Substitutions in a nanobody modelled against a bacterial plasmid stabilization protein

Target, plasmid stabilization protein: MLSLDLTKDACKFWRSLDSKQYKQISNKILSLLEDPAPSDLKALQGNDQNFFRVDVGEFRIIYRIEASTLKLALIGRRNDDTVYKQFKRKY

Starting nanobody (VHH), numbered sequentially along the chain: EVQLVESGGGLVQPGGSLRLSCAASGRIPSILLMGWFRQAPGQEREFVALINSRTGHTDYSDSAKGRFTISRDNAKNTVYLQMNSLKPEDTGVYFCAALVRSGRVEMYWGQGTQVTVSS

The two are predicted to dock like this:
């Protein structure tokens, strides 16, 4: 099982969710710590730091793997282009 | 320790084809993903293609879709990138990458192979 490293922005978004959404995201994060390469994994386009993305319901998780650590960079709504714009401004 | 060795790069005319290979060697208890990235001079390295080693699912960049095909030979721990309809903008160094579980989960990179598309 991998260690988890959250950015401040990812943590804030996660804490802002209602109880059902919080549980949904938490369950997905736990599954990623066990298997960081799920079958629905996609690479993030136009980024040289090897970020991956997965969708969970209406949400998207952007992460990378480094030294047995799941580095979770961003959680956002998957239909919201601002998720990618926020990510690209930082990375 | 995992080592990735790329081969198959070269000089080709526009519209041509190349097949890249990446062989993984060393202690390889479990490969989770393999893929290809590329870097042109003065540009950031960009994603090209990946394959999930467990399920065989593939993903491609927008520039690779319809022209490139990633595949894997499980018996040889080798991943291939078939590149068709090559364009000058495909020129660059192509790197193989692998996410490997060997007690720890780590990302490994090859040294790269040069692809040059010019008339």
């Amino acid at each position: 099982m991998l260690s988890l490293d959250l950015t401040k922005d990812a943590c804030k978004f996660w804490r802002s969710l209602d109880s059902k959404q919080y549980k949904q995201i938490s369950n997905k994060i736990l599954s990623l710590l066990e298997d960081p390469a799920p079958s629905d994994l996609k690479a993030l386009q136009g980024n040289d730091q090897n970020f991956f993305r997965v969708d969970v319901g209406e949400f998207r998780i952007i992460y990378r793997i480094e030294a047995s650590t799941l580095k979770l960079a961003l959680i956002g709504r998957r239909n919201d282009d601002t998720v990618y714009k926020q990510f690209k401004r930082k990375y | 320790e995992v080592q990735l060795v790329e081969s198959g790069g070269g000089l080709v005319q526009p519209g041509g084809s190349l097949r890249l290979s990446c062989a993984a060697s060393g202690r390889i208890p479990s490969i989770l993903l393999m893929g290809w990235f590329r870097q042109a001079p003065g540009q950031e390295r960009e994603f090209v293609a990946l394959i999930n080693s467990r399920t065989g699912h593939t993903d491609y960049s927008d520039s690779a879709k319809g022209r490139f095909t990633i595949s894997r030979d499980n018996a040889k721990n080798t991943v291939y990138l078939q590149m068709n309809s090559l364009k000058p903008e495909d020129t660059g160094v192509y790197f193989c990458a692998a996410l490997v579980r060997s007690g720890r989960v780590e990302m490994y990179w090859g040294q790269g192979t040069q692809v040059t598309v010019s008339s």

Every structure and every effect on binding described here comes from computation, not experiment.

With L50I/N52S in place, the binder is predicted to bind worse than the starting design. In CDR2, L50 originally rests against target L41 and A43, while N52 hydrogen-bonds to the backbone of target A37 and P38. The mutant has no reliable modelled pose, so its contacts cannot explain the loss, and the starting design remains the running best.

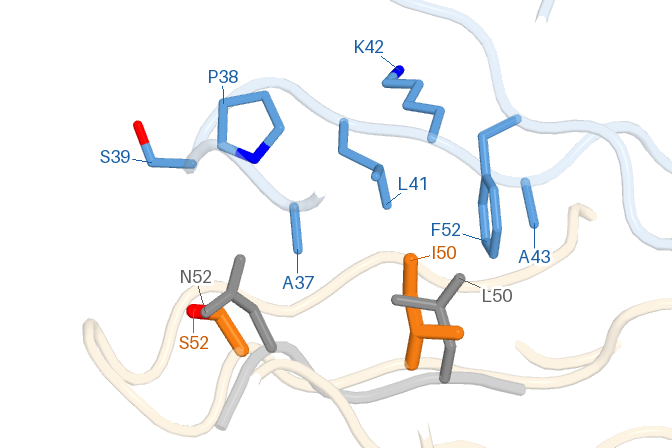
L50I/N52S near target A37, S39, L41 and A43, with old side chains in gray, new ones in orange and target residues in blue. Throughout, dashed lines are the polar contacts of just the one model drawn; some don't hold up in repeat predictions, and the text doesn't count them.

The L50N/R104H mutant is predicted to be strongly detrimental. It puts a polar amide where leucine meets target L41 and A43, and shortens the CDR3 residue that lies against target A67. Again no dependable pose emerges. Losing a nonpolar contact is a possible cause, but the two substitutions cannot be separated.

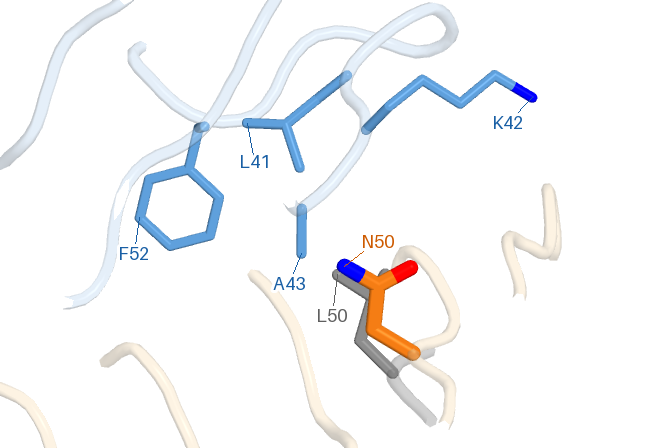
L50N beside target L41, K42, A43 and F52.

Under M107W, the predicted affinity rises. The CDR3 methionine only grazes target F52, whereas tryptophan packs against it and hydrogen-bonds to the backbone of target I65. The indole probably suits this site because it offers both a broad aromatic face and an NH donor. Binder L50 shifts from target L41 and A43 toward F52, and binder N52 loses its bond to target P38. This mutant becomes the running best.

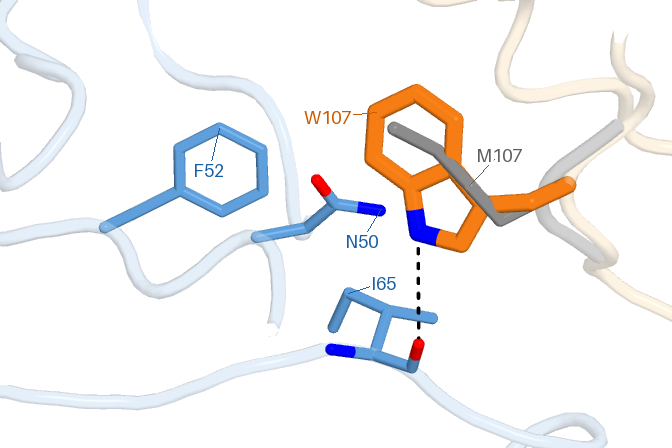
M107W with target N50, F52 and I65.

With I28T/S30G in place, the binder is expected to bind about as well as the running best. Neither CDR1 position makes a lasting contact with the target before or after, which may explain the tolerance. Binder S61 gains a contact with target Q45, but the pair is not carried forward.

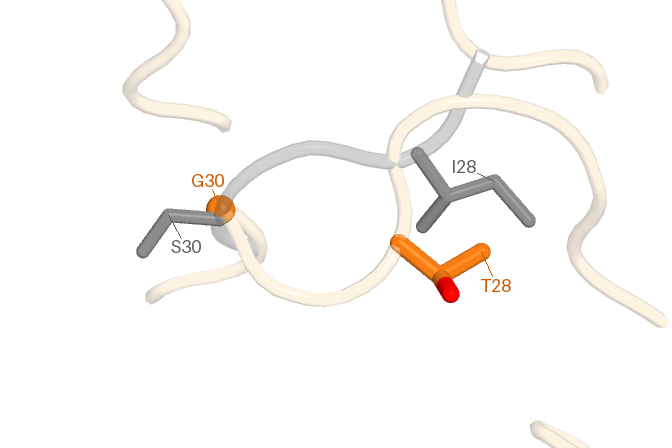
I28T/S30G, with no target residue close enough to be drawn.

The N52K/W107M mutant is computed to be strongly detrimental. Lysine trades the bond to target A37 for packing and backbone hydrogen bonds at target S39 and L41. The restored methionine gives up the bond to target I65 and only brushes target F52, while framework F37 and R45 lose their contacts with target N50 and D48. Removing tryptophan probably accounts for part of the drop, and the share due to lysine is unclear.

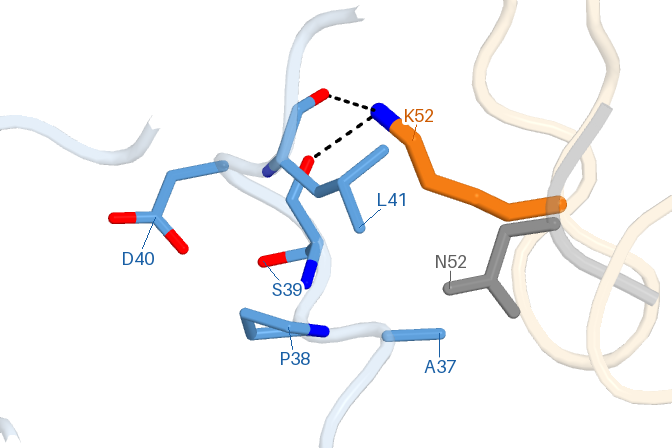
N52K alongside target A37 through L41.

Under N52G/V105E, the modelled affinity falls. Glycine loses the hydrogen bond to target A37. In CDR3, V105 had packed against target I65 and bonded through its backbone to target S68, whereas glutamate holds no steady contact. A charge may be poorly suited to this nonpolar spot, although either substitution could be responsible.

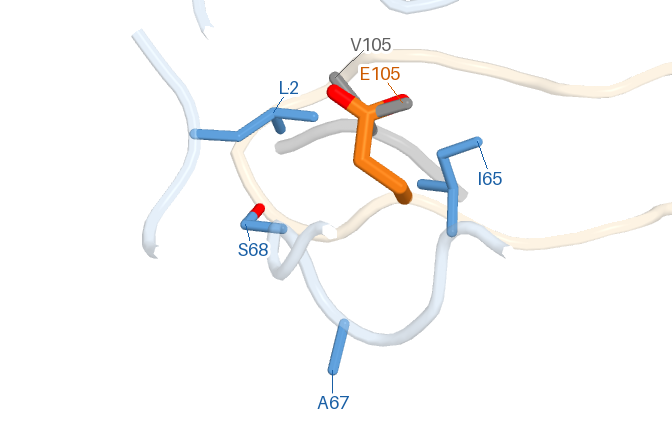
V105E near target L2, I65, A67 and S68.

With R54K in place, predicted binding is essentially unchanged. The CDR2 arginine forms a salt bridge with target D35, and lysine, despite keeping the charge, makes no stable contact. The bridge therefore seems to contribute little. The running best still carries M107W alone.

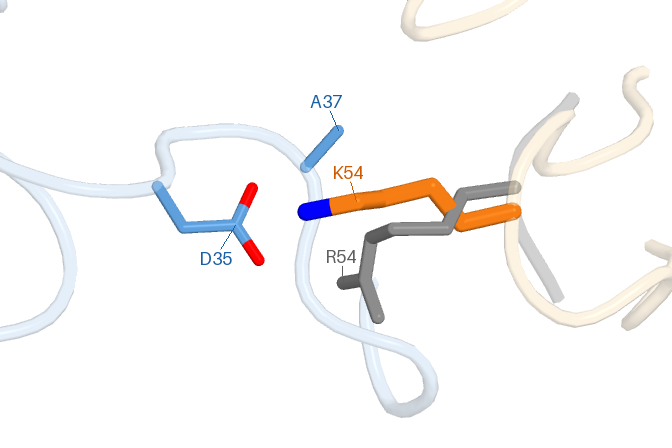
R54K near target D35 and A37.

The N52V/T55S mutant is predicted to be strongly beneficial. Valine replaces the hydrogen bond to target A37 with nonpolar packing against target A37 and L41, and serine settles against target S39, which threonine only skimmed. Binder H57 gains hydrogen bonds to the backbone of target S39 and L41, while binder L33 leaves target A37. Together the two compact side chains may let CDR2 fit this loop more closely, though neither can be credited alone. Both join M107W in the new running best.

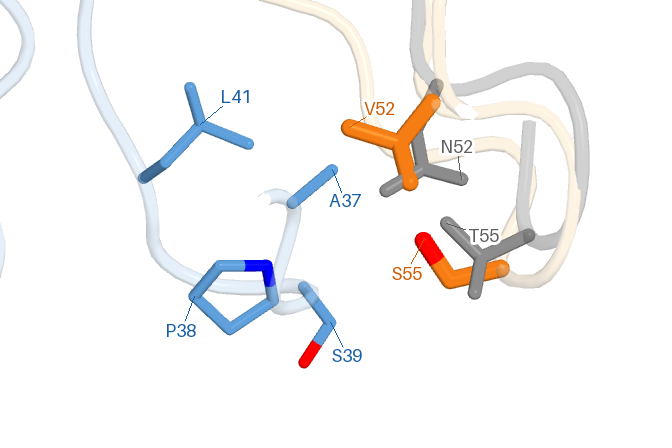
N52V/T55S against target A37, P38, S39 and L41.

Under R104I/W107F, the computed affinity decreases. Binder position 104 is marginal to the interface with either side chain. Phenylalanine preserves the packing on target N50 and F52 but lacks the NH needed to bond to the backbone of target I65. That missing bond is a plausible cause, although R104I is also present and binder V52 loses its contact with target L41.

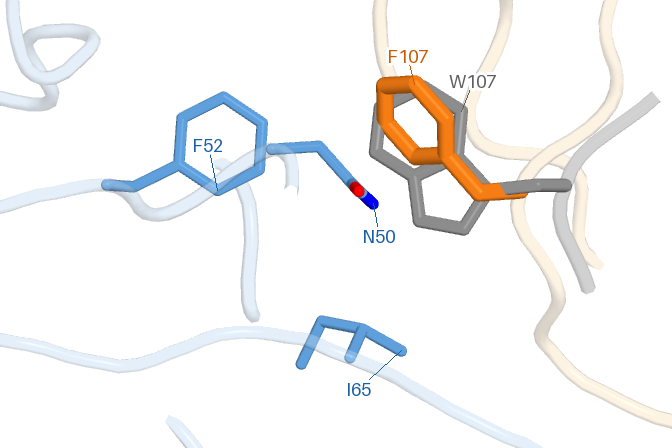
W107F with target N50, F52 and I65.

With L99Q in place, the binder is predicted to bind much worse. The CDR3 leucine packs against target I65, whereas glutamine makes only glancing contact with target A37, F52 and I65. Binder V105 also loses its hydrogen bonds to target S68. New contacts, including a salt bridge from binder D59 to target K42, do not compensate, suggesting that this hydrophobic patch accommodates a polar amide poorly.

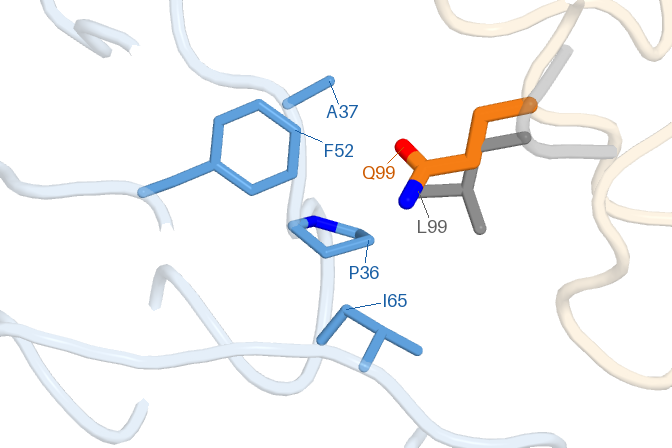
L99Q among target P36, A37, F52 and I65.

The R54Q/H57N mutant is computed to be inconsequential and is not retained. Glutamine gives up the salt bridge to target D35, in agreement with the tolerance of R54K. Asparagine keeps the hydrogen bond that histidine makes to the backbone of target S39, but loses the packing there and the bond to target L41. The full set of binder H57 contacts thus appears dispensable.

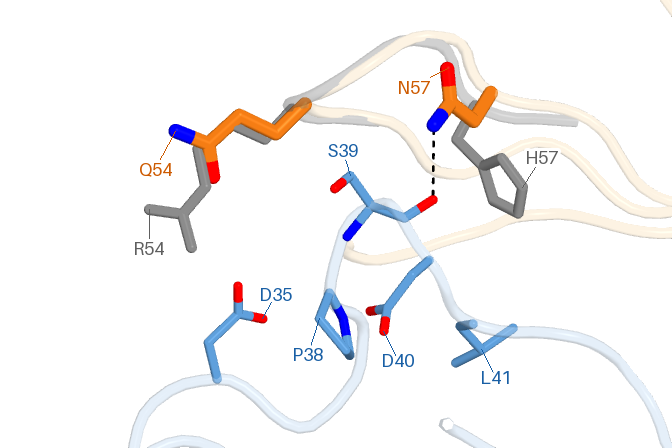
R54Q/H57N near target D35 and P38 through L41.

Under P29D, the predicted affinity barely moves. Neither proline nor aspartate at this CDR1 position engages the target steadily. Binder E44 loses its contact with target D48 and binder R101 its bond to target E34, at no evident cost. The running best is unchanged.

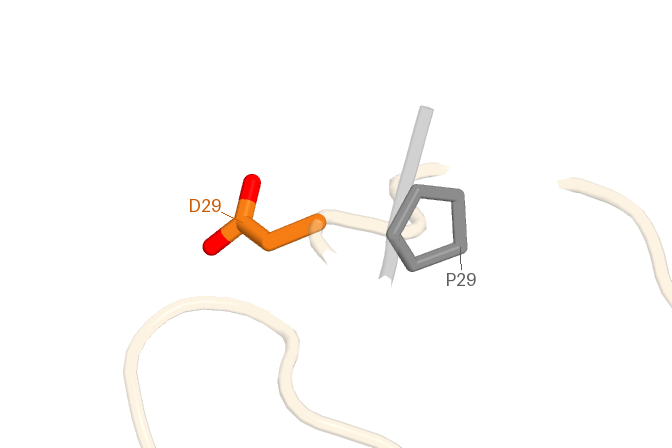
P29D, with no target residue within drawing range.

With L50E in place, the binder is expected to bind far worse. Leucine packs against target L41, while glutamate only loosely meets target L41, K42, A43 and F52. The rest of CDR2 suffers too: V52 and H57 lose contacts with target L41, and S55 with target S39. A carboxylate in this largely nonpolar site is probably costly to desolvate and unsettles the loop.

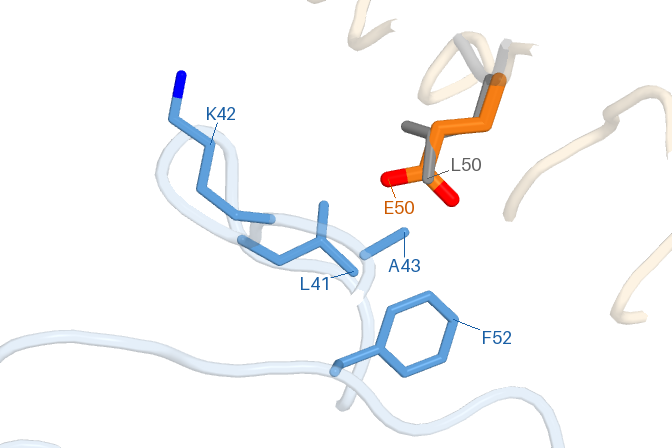
L50E among target L41, K42, A43 and F52.

The D59S/W107F mutant is predicted to be strongly detrimental. In CDR2, D59 packs against target K42 and hydrogen-bonds to the backbone of target A43, and the shorter serine scarcely reaches either. Phenylalanine again keeps its packing but loses the bond to target I65. The drop exceeds that of R104I/W107F, which hints that D59 matters, although D59S is not tested alone.

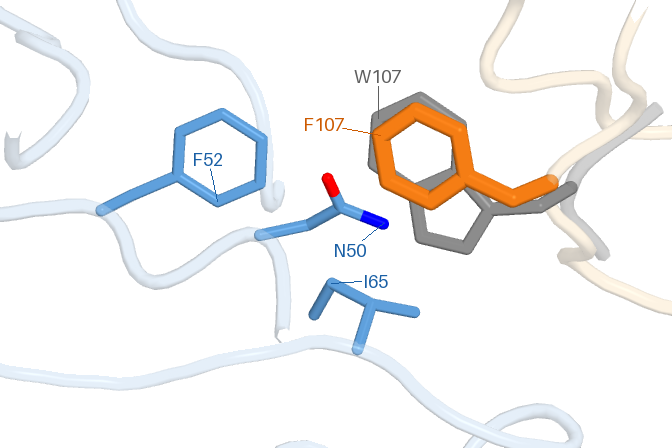
W107F beside target N50, F52 and I65.

Under L32F/V105L, the modelled affinity drops sharply. Phenylalanine in CDR1 keeps the contact with target P36, and leucine keeps the hydrogen bonds to target S68 while adding packing on target L2 and I65. Elsewhere, binder E44, V52 and R101 lose contacts, but each of those losses also occurs in a neutral mutant. The contacts therefore do not explain the result, though the added bulk may be a factor.

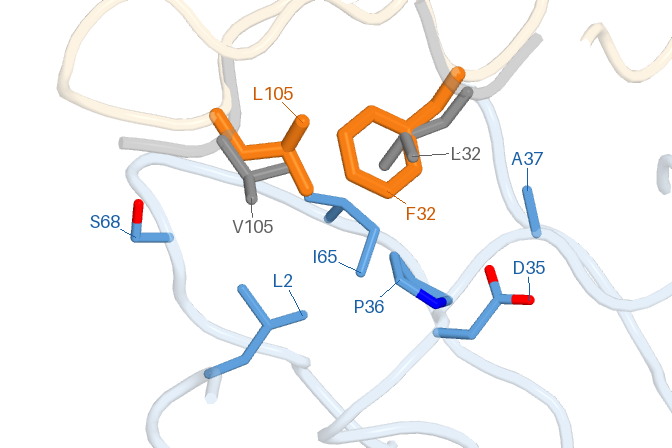
L32F/V105L with target L2, D35, P36, A37, I65 and S68.

With L99D in place, the binder is predicted to bind much worse. A short, charged side chain replaces the leucine that contacts target I65, and no trustworthy pose is obtained. Together with L99Q, the result suggests that this position needs a nonpolar residue.

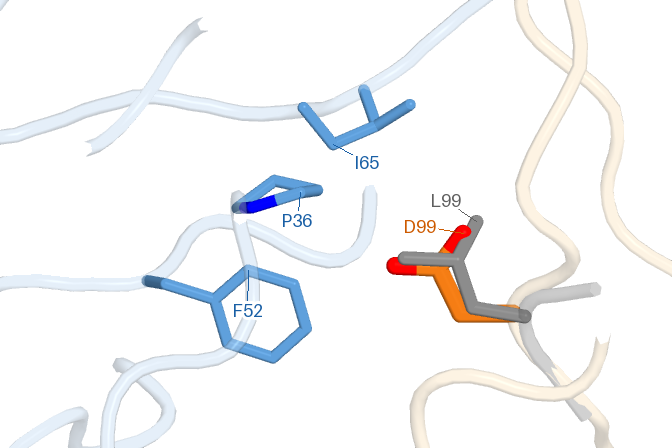
L99D laid onto the earlier design's pose, near target P36, F52 and I65.

The best design overall carries N52V/T55S/M107W. It is predicted to bind far better than the starting nanobody, and its interface is modelled with confidence.

Final sequence: EVQLVESGGGLVQPGGSLRLSCAASGRIPSILLMGWFRQAPGQEREFVALIVSRSGHTDYSDSAKGRFTISRDNAKNTVYLQMNSLKPEDTGVYFCAALVRSGRVEWYWGQGTQVTVSS

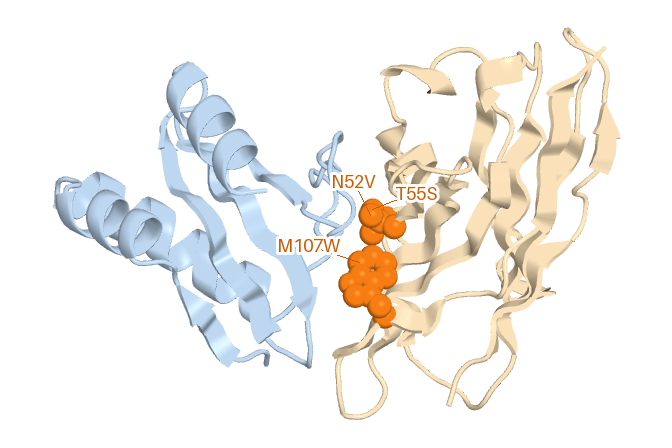
The final complex, with the target in pale blue, the binder in pale orange and side chains that differ from the start as orange spheres.

The predictions favor a binder that covers the target's nonpolar residues and hydrogen-bonds to the backbone beside them. At target F52 and I65, they favor tryptophan at binder position 107, for its aromatic surface and NH donor, and leucine at 99. Along the target loop from A37 to A43, they favor leucine at binder position 50 and the compact pair of valine at 52 and serine at 55. Keeping binder D59 near target K42 and A43, V105 near target S68 and L32 on target P36 also looks preferable, though that evidence comes only from double mutants.

The clearest things to avoid are polar or acidic side chains at binder positions 50 and 99, followed by replacing W107 or enlarging 32 and 105 together. Binder positions 28 to 30, 54 and 57 tolerate the substitutions tried, and the salt bridge to target D35 adds little to predicted binding.